# Designing a nanobody against an (S)-ureidoglycine aminohydrolase cupin domain-containing protein

The target, from Mesangiospermae and possibly one domain of the protein: MAPKGPSRHGAPFAVNRWGCPPSKFPWTYSAKETCYLLKGKVKVYPEGSADEYVEIKAGDFVVFPKGMSCTWDVSETVDKHYNFE

The starting nanobody, numbered sequentially along its chain: QVQLQESGGGLEQAGDSLRLSCAASGLTSSDGDMGWFRQAPGKEREFVAYIWSSSGSTYYTNSVKGRFTISRDNAKNTVYLQMNSLKPEDTAVYYCARQNLSKPGPPSEDSYYWGQGTQVTVSS

Modelled complex:
Amino acid sequence: MAPKGPSRHGAPFAVNRWGCPPSKFPWTYSAKETCYLLKGKVKVYPEGSADEYVEIKAGDFVVFPKGMSCTWDVSETVDKHYNFE
Amino acid sequence: QVQLQESGGGLEQAGDSLRLSCAASGLTSSDGDMGWFRQAPGKEREFVAYIWSSSGSTYYTNSVKGRFTISRDNAKNTVYLQMNSLKPEDTAVYYCARQNLSKPGPPSEDSYYWGQGTQVTVSS
């Protein structure tokens, strides 16, 4: 009797989990990263942008390309699944 | 292996200036962004100043913007933090950091190579 695993077409198997409290910090993605946000709210600004951002909130699915430089402006504690290539 | 060595910390008066240096050895083409972080007693380590390695653009936490300047001298593999108009709230251990590009994923302690830290104390 093997346990029944989840079945979802097109979804990656998420084995990695990460979170942080409200904060602002810069980052560069060294690999393409797929992100599914379980909790929280964050604005991600591409490098050099003061007013262009992607807002990510609970339930959102986002892909960050390899080499993307940005800042994270976390307004609510984040909890996410991620995967990378 | 990458090694980072900070210097230049000390005891200063409010309004003074201080320049921190961070010499790096063992760098490879896979080493990434550079930055300064700080940790005050009883607080979490916080971001201060950053250089994105690909563009050379800089970014600062709000409390130091206009007062601190991060720069680099590529010939010496050295990163600097010029700290002007120091305030008592700038008191902390300052750490230089270099992103480890072999550690993909979101930011963690493992995302960076770290120096040992240099103490900066600012009295009123």

All structures and binding outcomes here come from computation, with nothing measured.

## Round 1

The binder's P106, in CDR3, rests against target W18, K80 and Y82. What does P106D do to the starting design, our first baseline?

The variant is predicted to bind far worse, and the model cannot place it reliably. Aspartate is probably a poor replacement for a rigid, nonpolar ring among aromatic side chains, even with a lysine nearby.

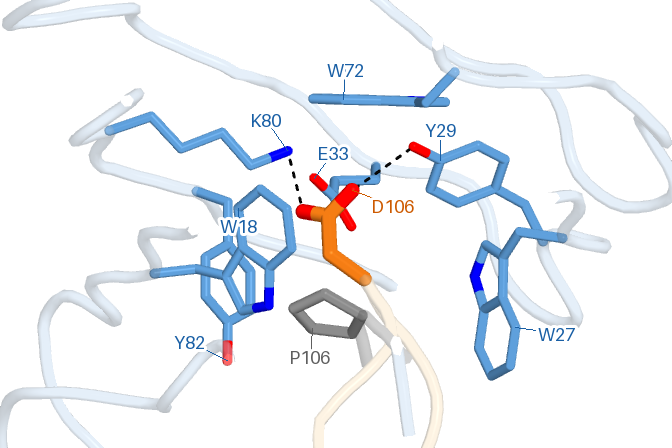
P106D near target W18, K80 and Y82, with the old side chain gray, the new one orange and target residues blue. Only one of the repeated predictions is pictured each time, with dashes for its possible hydrogen bonds; the discussion ignores those that don't recur across predictions.

## Round 2

In the same binder loop, P104 touches target F84. How does P104L fare?

It ranks far worse. Leucine still reaches F84, so the contacts do not explain the drop. Proline may help hold the loop's shape.

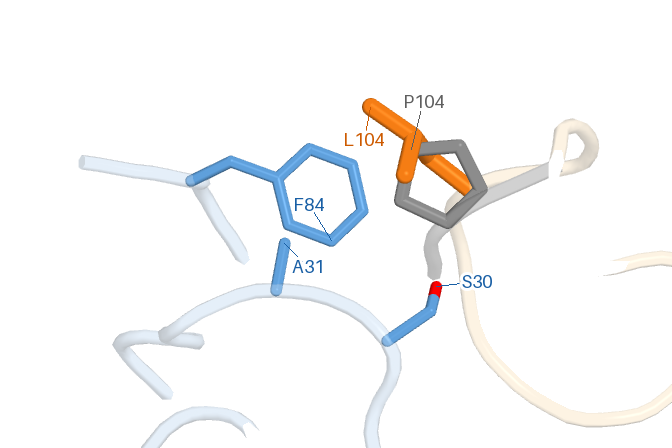
P104L with target S30, A31 and F84.

## Round 3

The binder's Y59, in CDR2, lies against target P26 and T71. What happens with the larger ring of Y59W?

This substitution is expected to enhance affinity and joins the baseline. W59 covers target F25 and P26, while binder F47 gains contact with F25 and binder P104 with target A31. The broader ring probably suits this nonpolar patch.

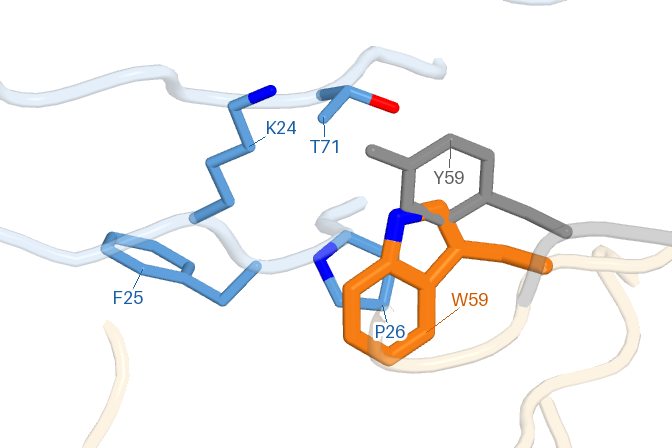
Y59W with target F25, P26 and T71.

## Round 4

In CDR3, binder Q99 leans on target W27 and hydrogen-bonds to the backbone of target T28. Does Q99K change the prediction?

It ranks about the same, so the baseline keeps glutamine. Lysine makes both contacts too, plausibly because it is also long and can donate a hydrogen bond.

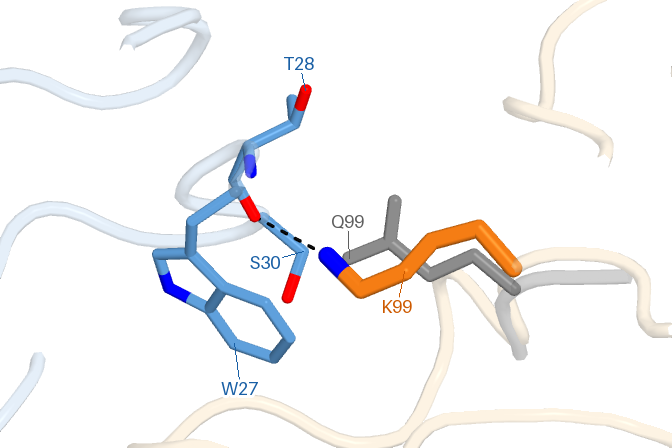
Q99K with target W27, T28 and S30.

## Round 5

The binder's W52, in CDR2, touches target P26, E47, S69 and C70 and hydrogen-bonds to the backbone of target W27. What follows from W52T?

The design falls far behind in the prediction, with no dependable binding arrangement. Threonine is probably too small to fill the space.

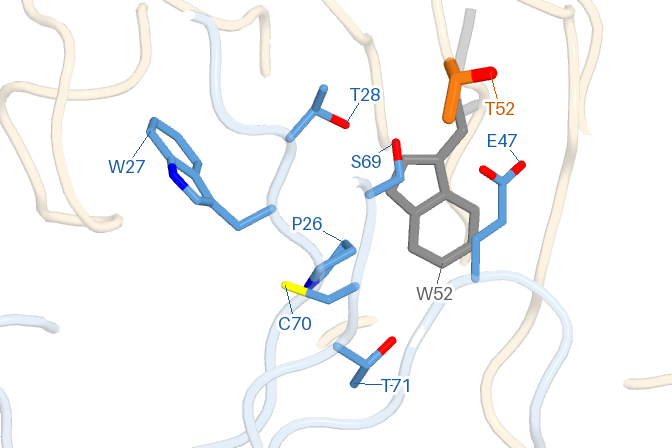
W52T with target P26, W27, E47, S69 and C70.

## Round 6

In CDR1, binder D33 forms a hydrogen bond with target T28. What is the effect of D33F?

It is expected to reduce affinity sharply. F33 meets target P26 but cannot make that bond. Binder F47 leaves target F25 and P26, and binder W52 loses its backbone hydrogen bond, suggesting that the bulky ring shifts the interface.

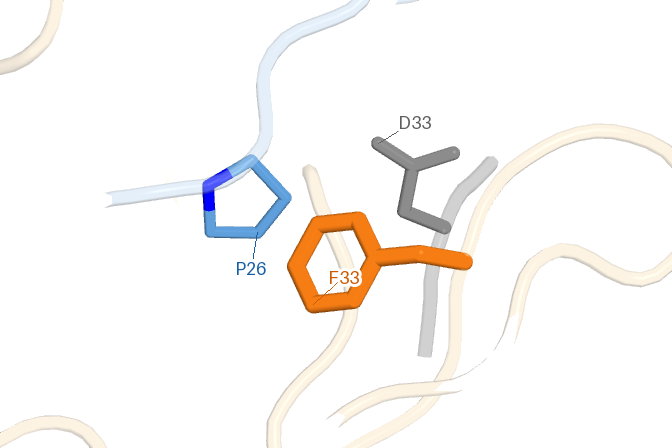
D33F beside target P26, with the old binder overlaid on the new pose.

## Round 7

Binder Q99 engages target W27 and T28, while binder L101 only grazes target S30. How do Q99E and L101P perform together?

The pair ranks far worse, and its placement is uncertain. Glutamate cannot donate a hydrogen bond as glutamine does, and proline may distort CDR3. Either could be responsible.

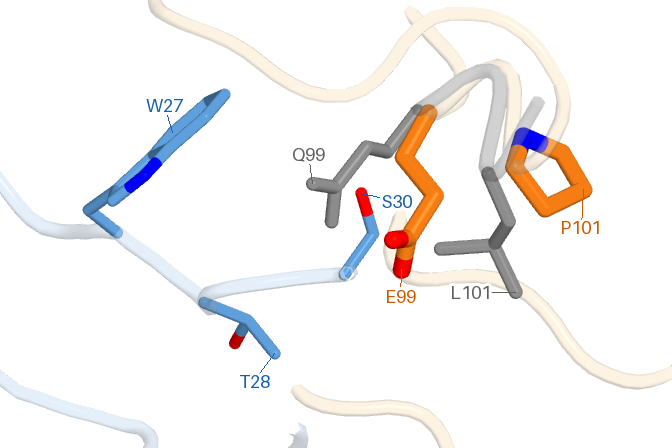
Q99E and L101P near target W27, T28 and S30, with the variant overlaid on the earlier design's pose.

## Round 8

The binder's S55, in CDR2, hydrogen-bonds to target E47. Where does S55K leave the design?

It comes out ahead in the prediction and becomes the baseline. K55 lies along E47, binder S54 gains hydrogen bonds to target E47 and S69, and binder S57 adds a backbone hydrogen bond with E47. A long, positive side chain probably complements the glutamate.

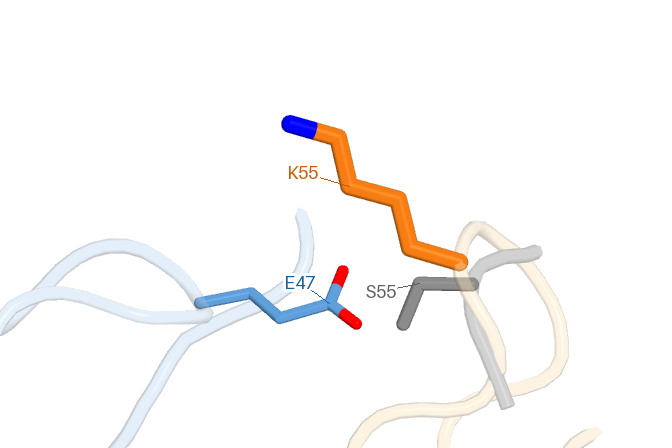
S55K beside target E47.

## Round 9

Binder W52 still spans target P26, E47, S69 and C70 and bonds to the backbone of target W27. What about the hydrophobic substitution W52I?

Binding is predicted to be far worse, and no trustworthy pose emerges. Hydrophobicity alone seems insufficient, perhaps because a branched chain cannot cover the same surface as a flat ring.

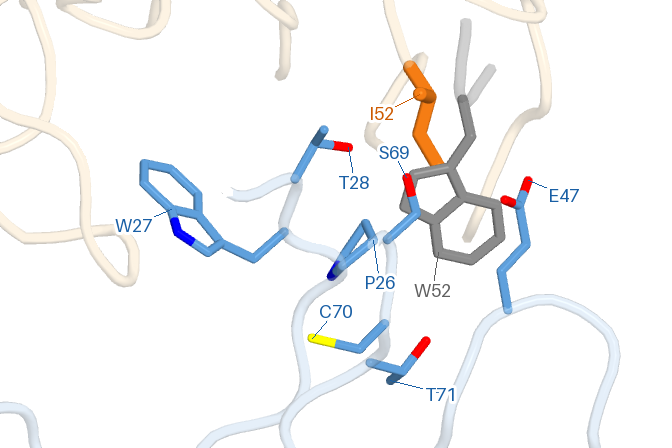
W52I with target P26, W27, E47, S69 and C70.

## Round 10

Binder W52 retains those contacts, and binder Q99 bonds to the backbone of target T28. What do W52F and Q99K do in combination?

The pair ranks better, and both enter the baseline. F52 keeps target P26, E47 and S69, though it gives up C70 and the hydrogen bond to W27. K99 keeps the T28 bond and lies against W27. Binder G56 and K103 gain backbone hydrogen bonds with target E47 and S30, respectively, while binder S54 loses its bonds.

A smaller aromatic ring may let CDR2 settle differently. Q99K was neutral on an earlier baseline, but W52F is never tested alone, so the gain belongs to the pair.

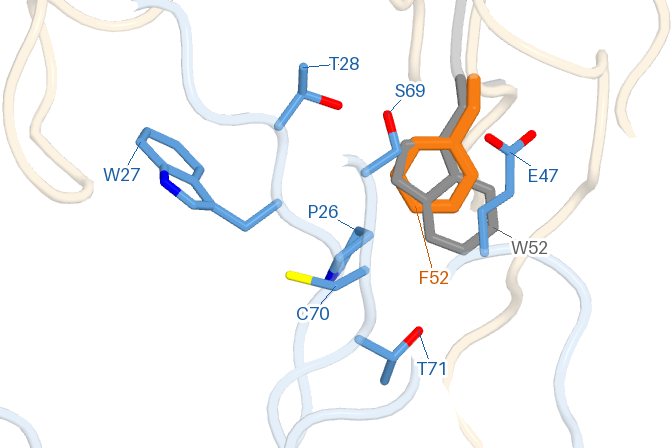
W52F with target P26, W27, E47, S69 and C70.

## Round 11

The binder's Y50, in CDR2, touches target P26. Its P107, in CDR3, nestles against target W18, F25 and W27, with a backbone hydrogen bond to W18. How does Y50M with P107I compare?

This variant is predicted to bind far worse. Both new residues keep the old partners, so the contacts offer little explanation. Losing either the aromatic ring or proline's rigidity could matter.

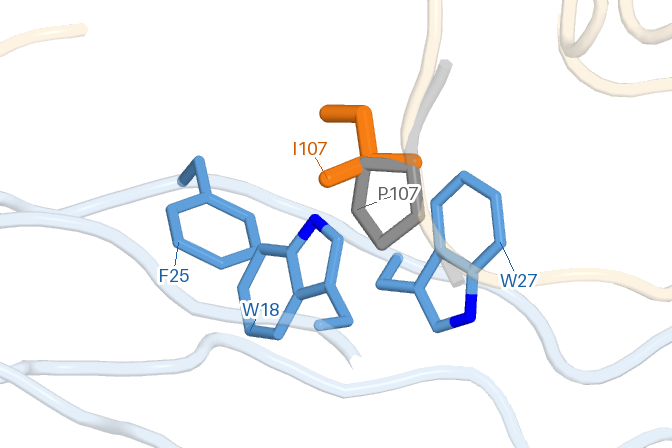
P107I with target W18, F25 and W27.

## Round 12

Binder S54, in CDR2, now only brushes target E47 and S69. What does S54D bring?

A large reduction in affinity is expected. D54 puts a negative charge close to E47, making repulsion the likely cause. Binder K99 and K103 also lose their hydrogen bonds to target T28 and S30.

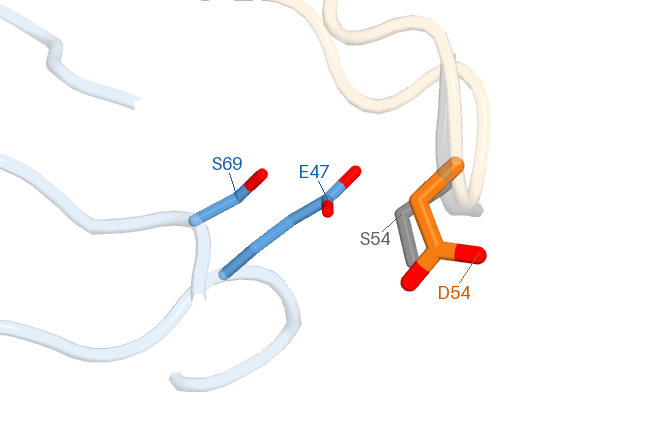
S54D with target E47 and S69.

## Round 13

Binder K55 lies along target E47 and shares a backbone hydrogen bond with it, while binder W59 covers target F25, P26 and T71. What is the outcome of K55H with W59Y?

The design ranks worse. Both positions keep their partners, but binder F47 loses target F25. Histidine's weaker tendency to carry charge and tyrosine's smaller ring might each contribute.

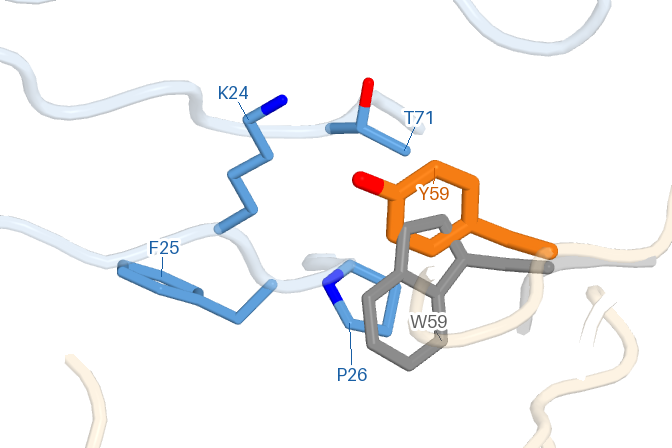
W59Y with target F25, P26 and T71.

## Round 14

Again, binder K55 meets target E47 and binder W59 meets target F25, P26 and T71. What if K55S and W59Y restore both starting residues?

The variant comes out far behind in the prediction. S55 hydrogen-bonds to E47, but binder G56 and S57 lose their backbone bonds with it, and binder F47 again leaves F25. The combination seems to loosen both patches.

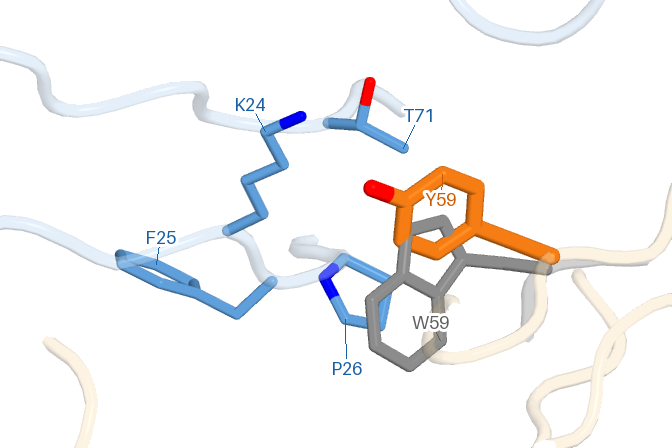
W59Y near target K24, F25, P26 and T71.

## Round 15

Binder F52 contacts target P26, E47 and S69, and binder W59 contacts target F25, P26 and T71. How does the design respond to F52T with W59Y?

It ranks far worse. T52 hydrogen-bonds to E47 but reaches neither P26 nor S69, and Y59 keeps only P26. Binder G56 and S57 lose their backbone bonds with E47. The substitutions are not separated here, but the result agrees with the earlier signs that position 52 needs a ring.

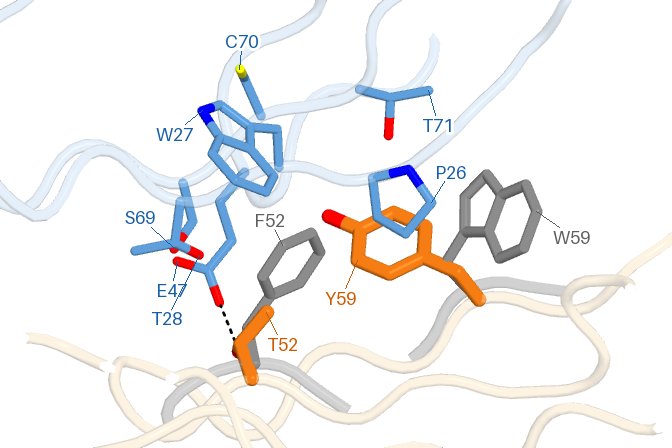
F52T and W59Y with target P26, E47, S69 and T71.

## Round 16

Binder K55 has both side-chain contact and a backbone hydrogen bond with target E47. What does K55S do by itself?

It is predicted to bind worse. Serine hydrogen-bonds to E47, but the backbone bonds involving binder positions 55 to 57 disappear, as does the bond from binder K103 to target S30. The drop is smaller than in round 14, suggesting that W59Y carried its own cost there.

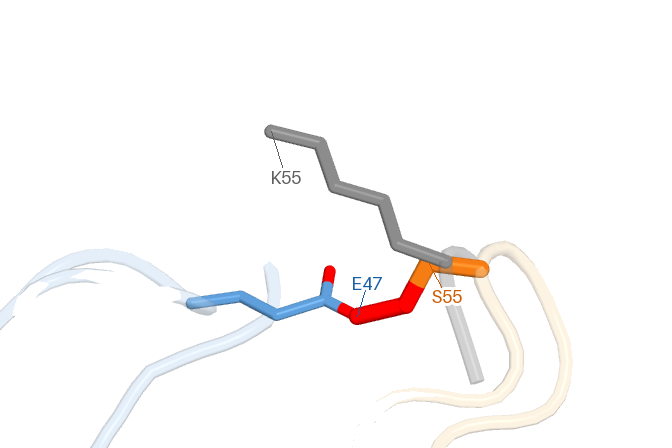
K55S beside target E47.

## Round 17

With binder K55 still against target E47, how does K55T compare?

It is expected to reduce affinity. Threonine touches E47 and hydrogen-bonds to it, yet the same backbone bonds are lost as with serine. Lysine's length or charge probably matters more than a hydroxyl group does.

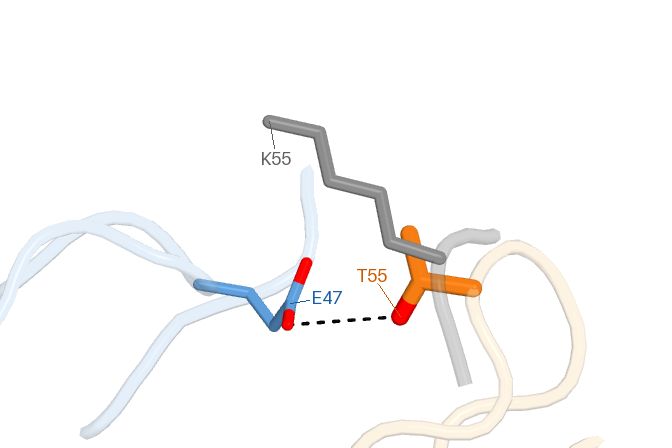
K55T beside target E47.

## What the target wants

The best design comes from round 10 and carries W52F, S55K, Y59W and Q99K. It ranks far better than the start, with a confidently predicted interface.

Its sequence: QVQLQESGGGLEQAGDSLRLSCAASGLTSSDGDMGWFRQAPGKEREFVAYIFSSKGSTWYTNSVKGRFTISRDNAKNTVYLQMNSLKPEDTAVYYCARKNLSKPGPPSEDSYYWGQGTQVTVSS

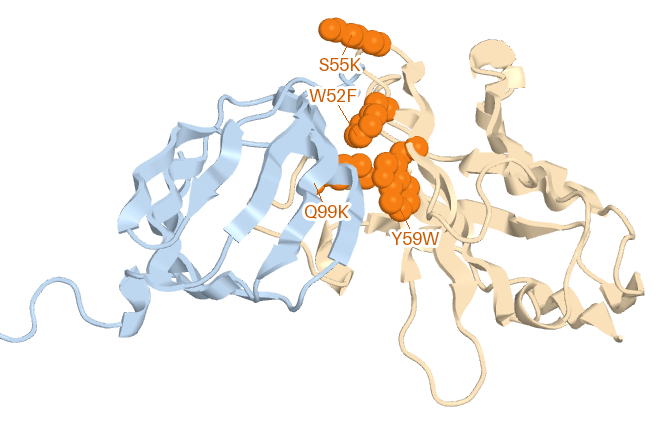
The final complex, with the target pale blue, the binder pale orange and the changed side chains as orange spheres.

The predictions favor aromatic side chains around target F25 and P26, supplied by binder F47, Y50, F52 and W59. Tryptophan is preferred to tyrosine at position 59. Position 52 appears to need a ring, with phenylalanine in the best design and every threonine or isoleucine variant far behind.

Around target E47, they favor lysine at binder position 55, alongside backbone hydrogen bonds involving positions 55 to 57. Short hydroxyl side chains at 55 rank worse, and a negative charge at 54 is best avoided.

Near target W27 and T28, the modelled preference is for a small polar residue such as binder D33 over a bulky ring, and for a long hydrogen-bond donor, lysine or glutamine, at binder position 99.

Finally, the predictions favor keeping the binder's CDR3 prolines: P104 against target F84, P106 against target W18 and Y82, and P107 against target W18, F25 and W27. Every variant replacing one ranks far worse, although P107 is only tested alongside another substitution.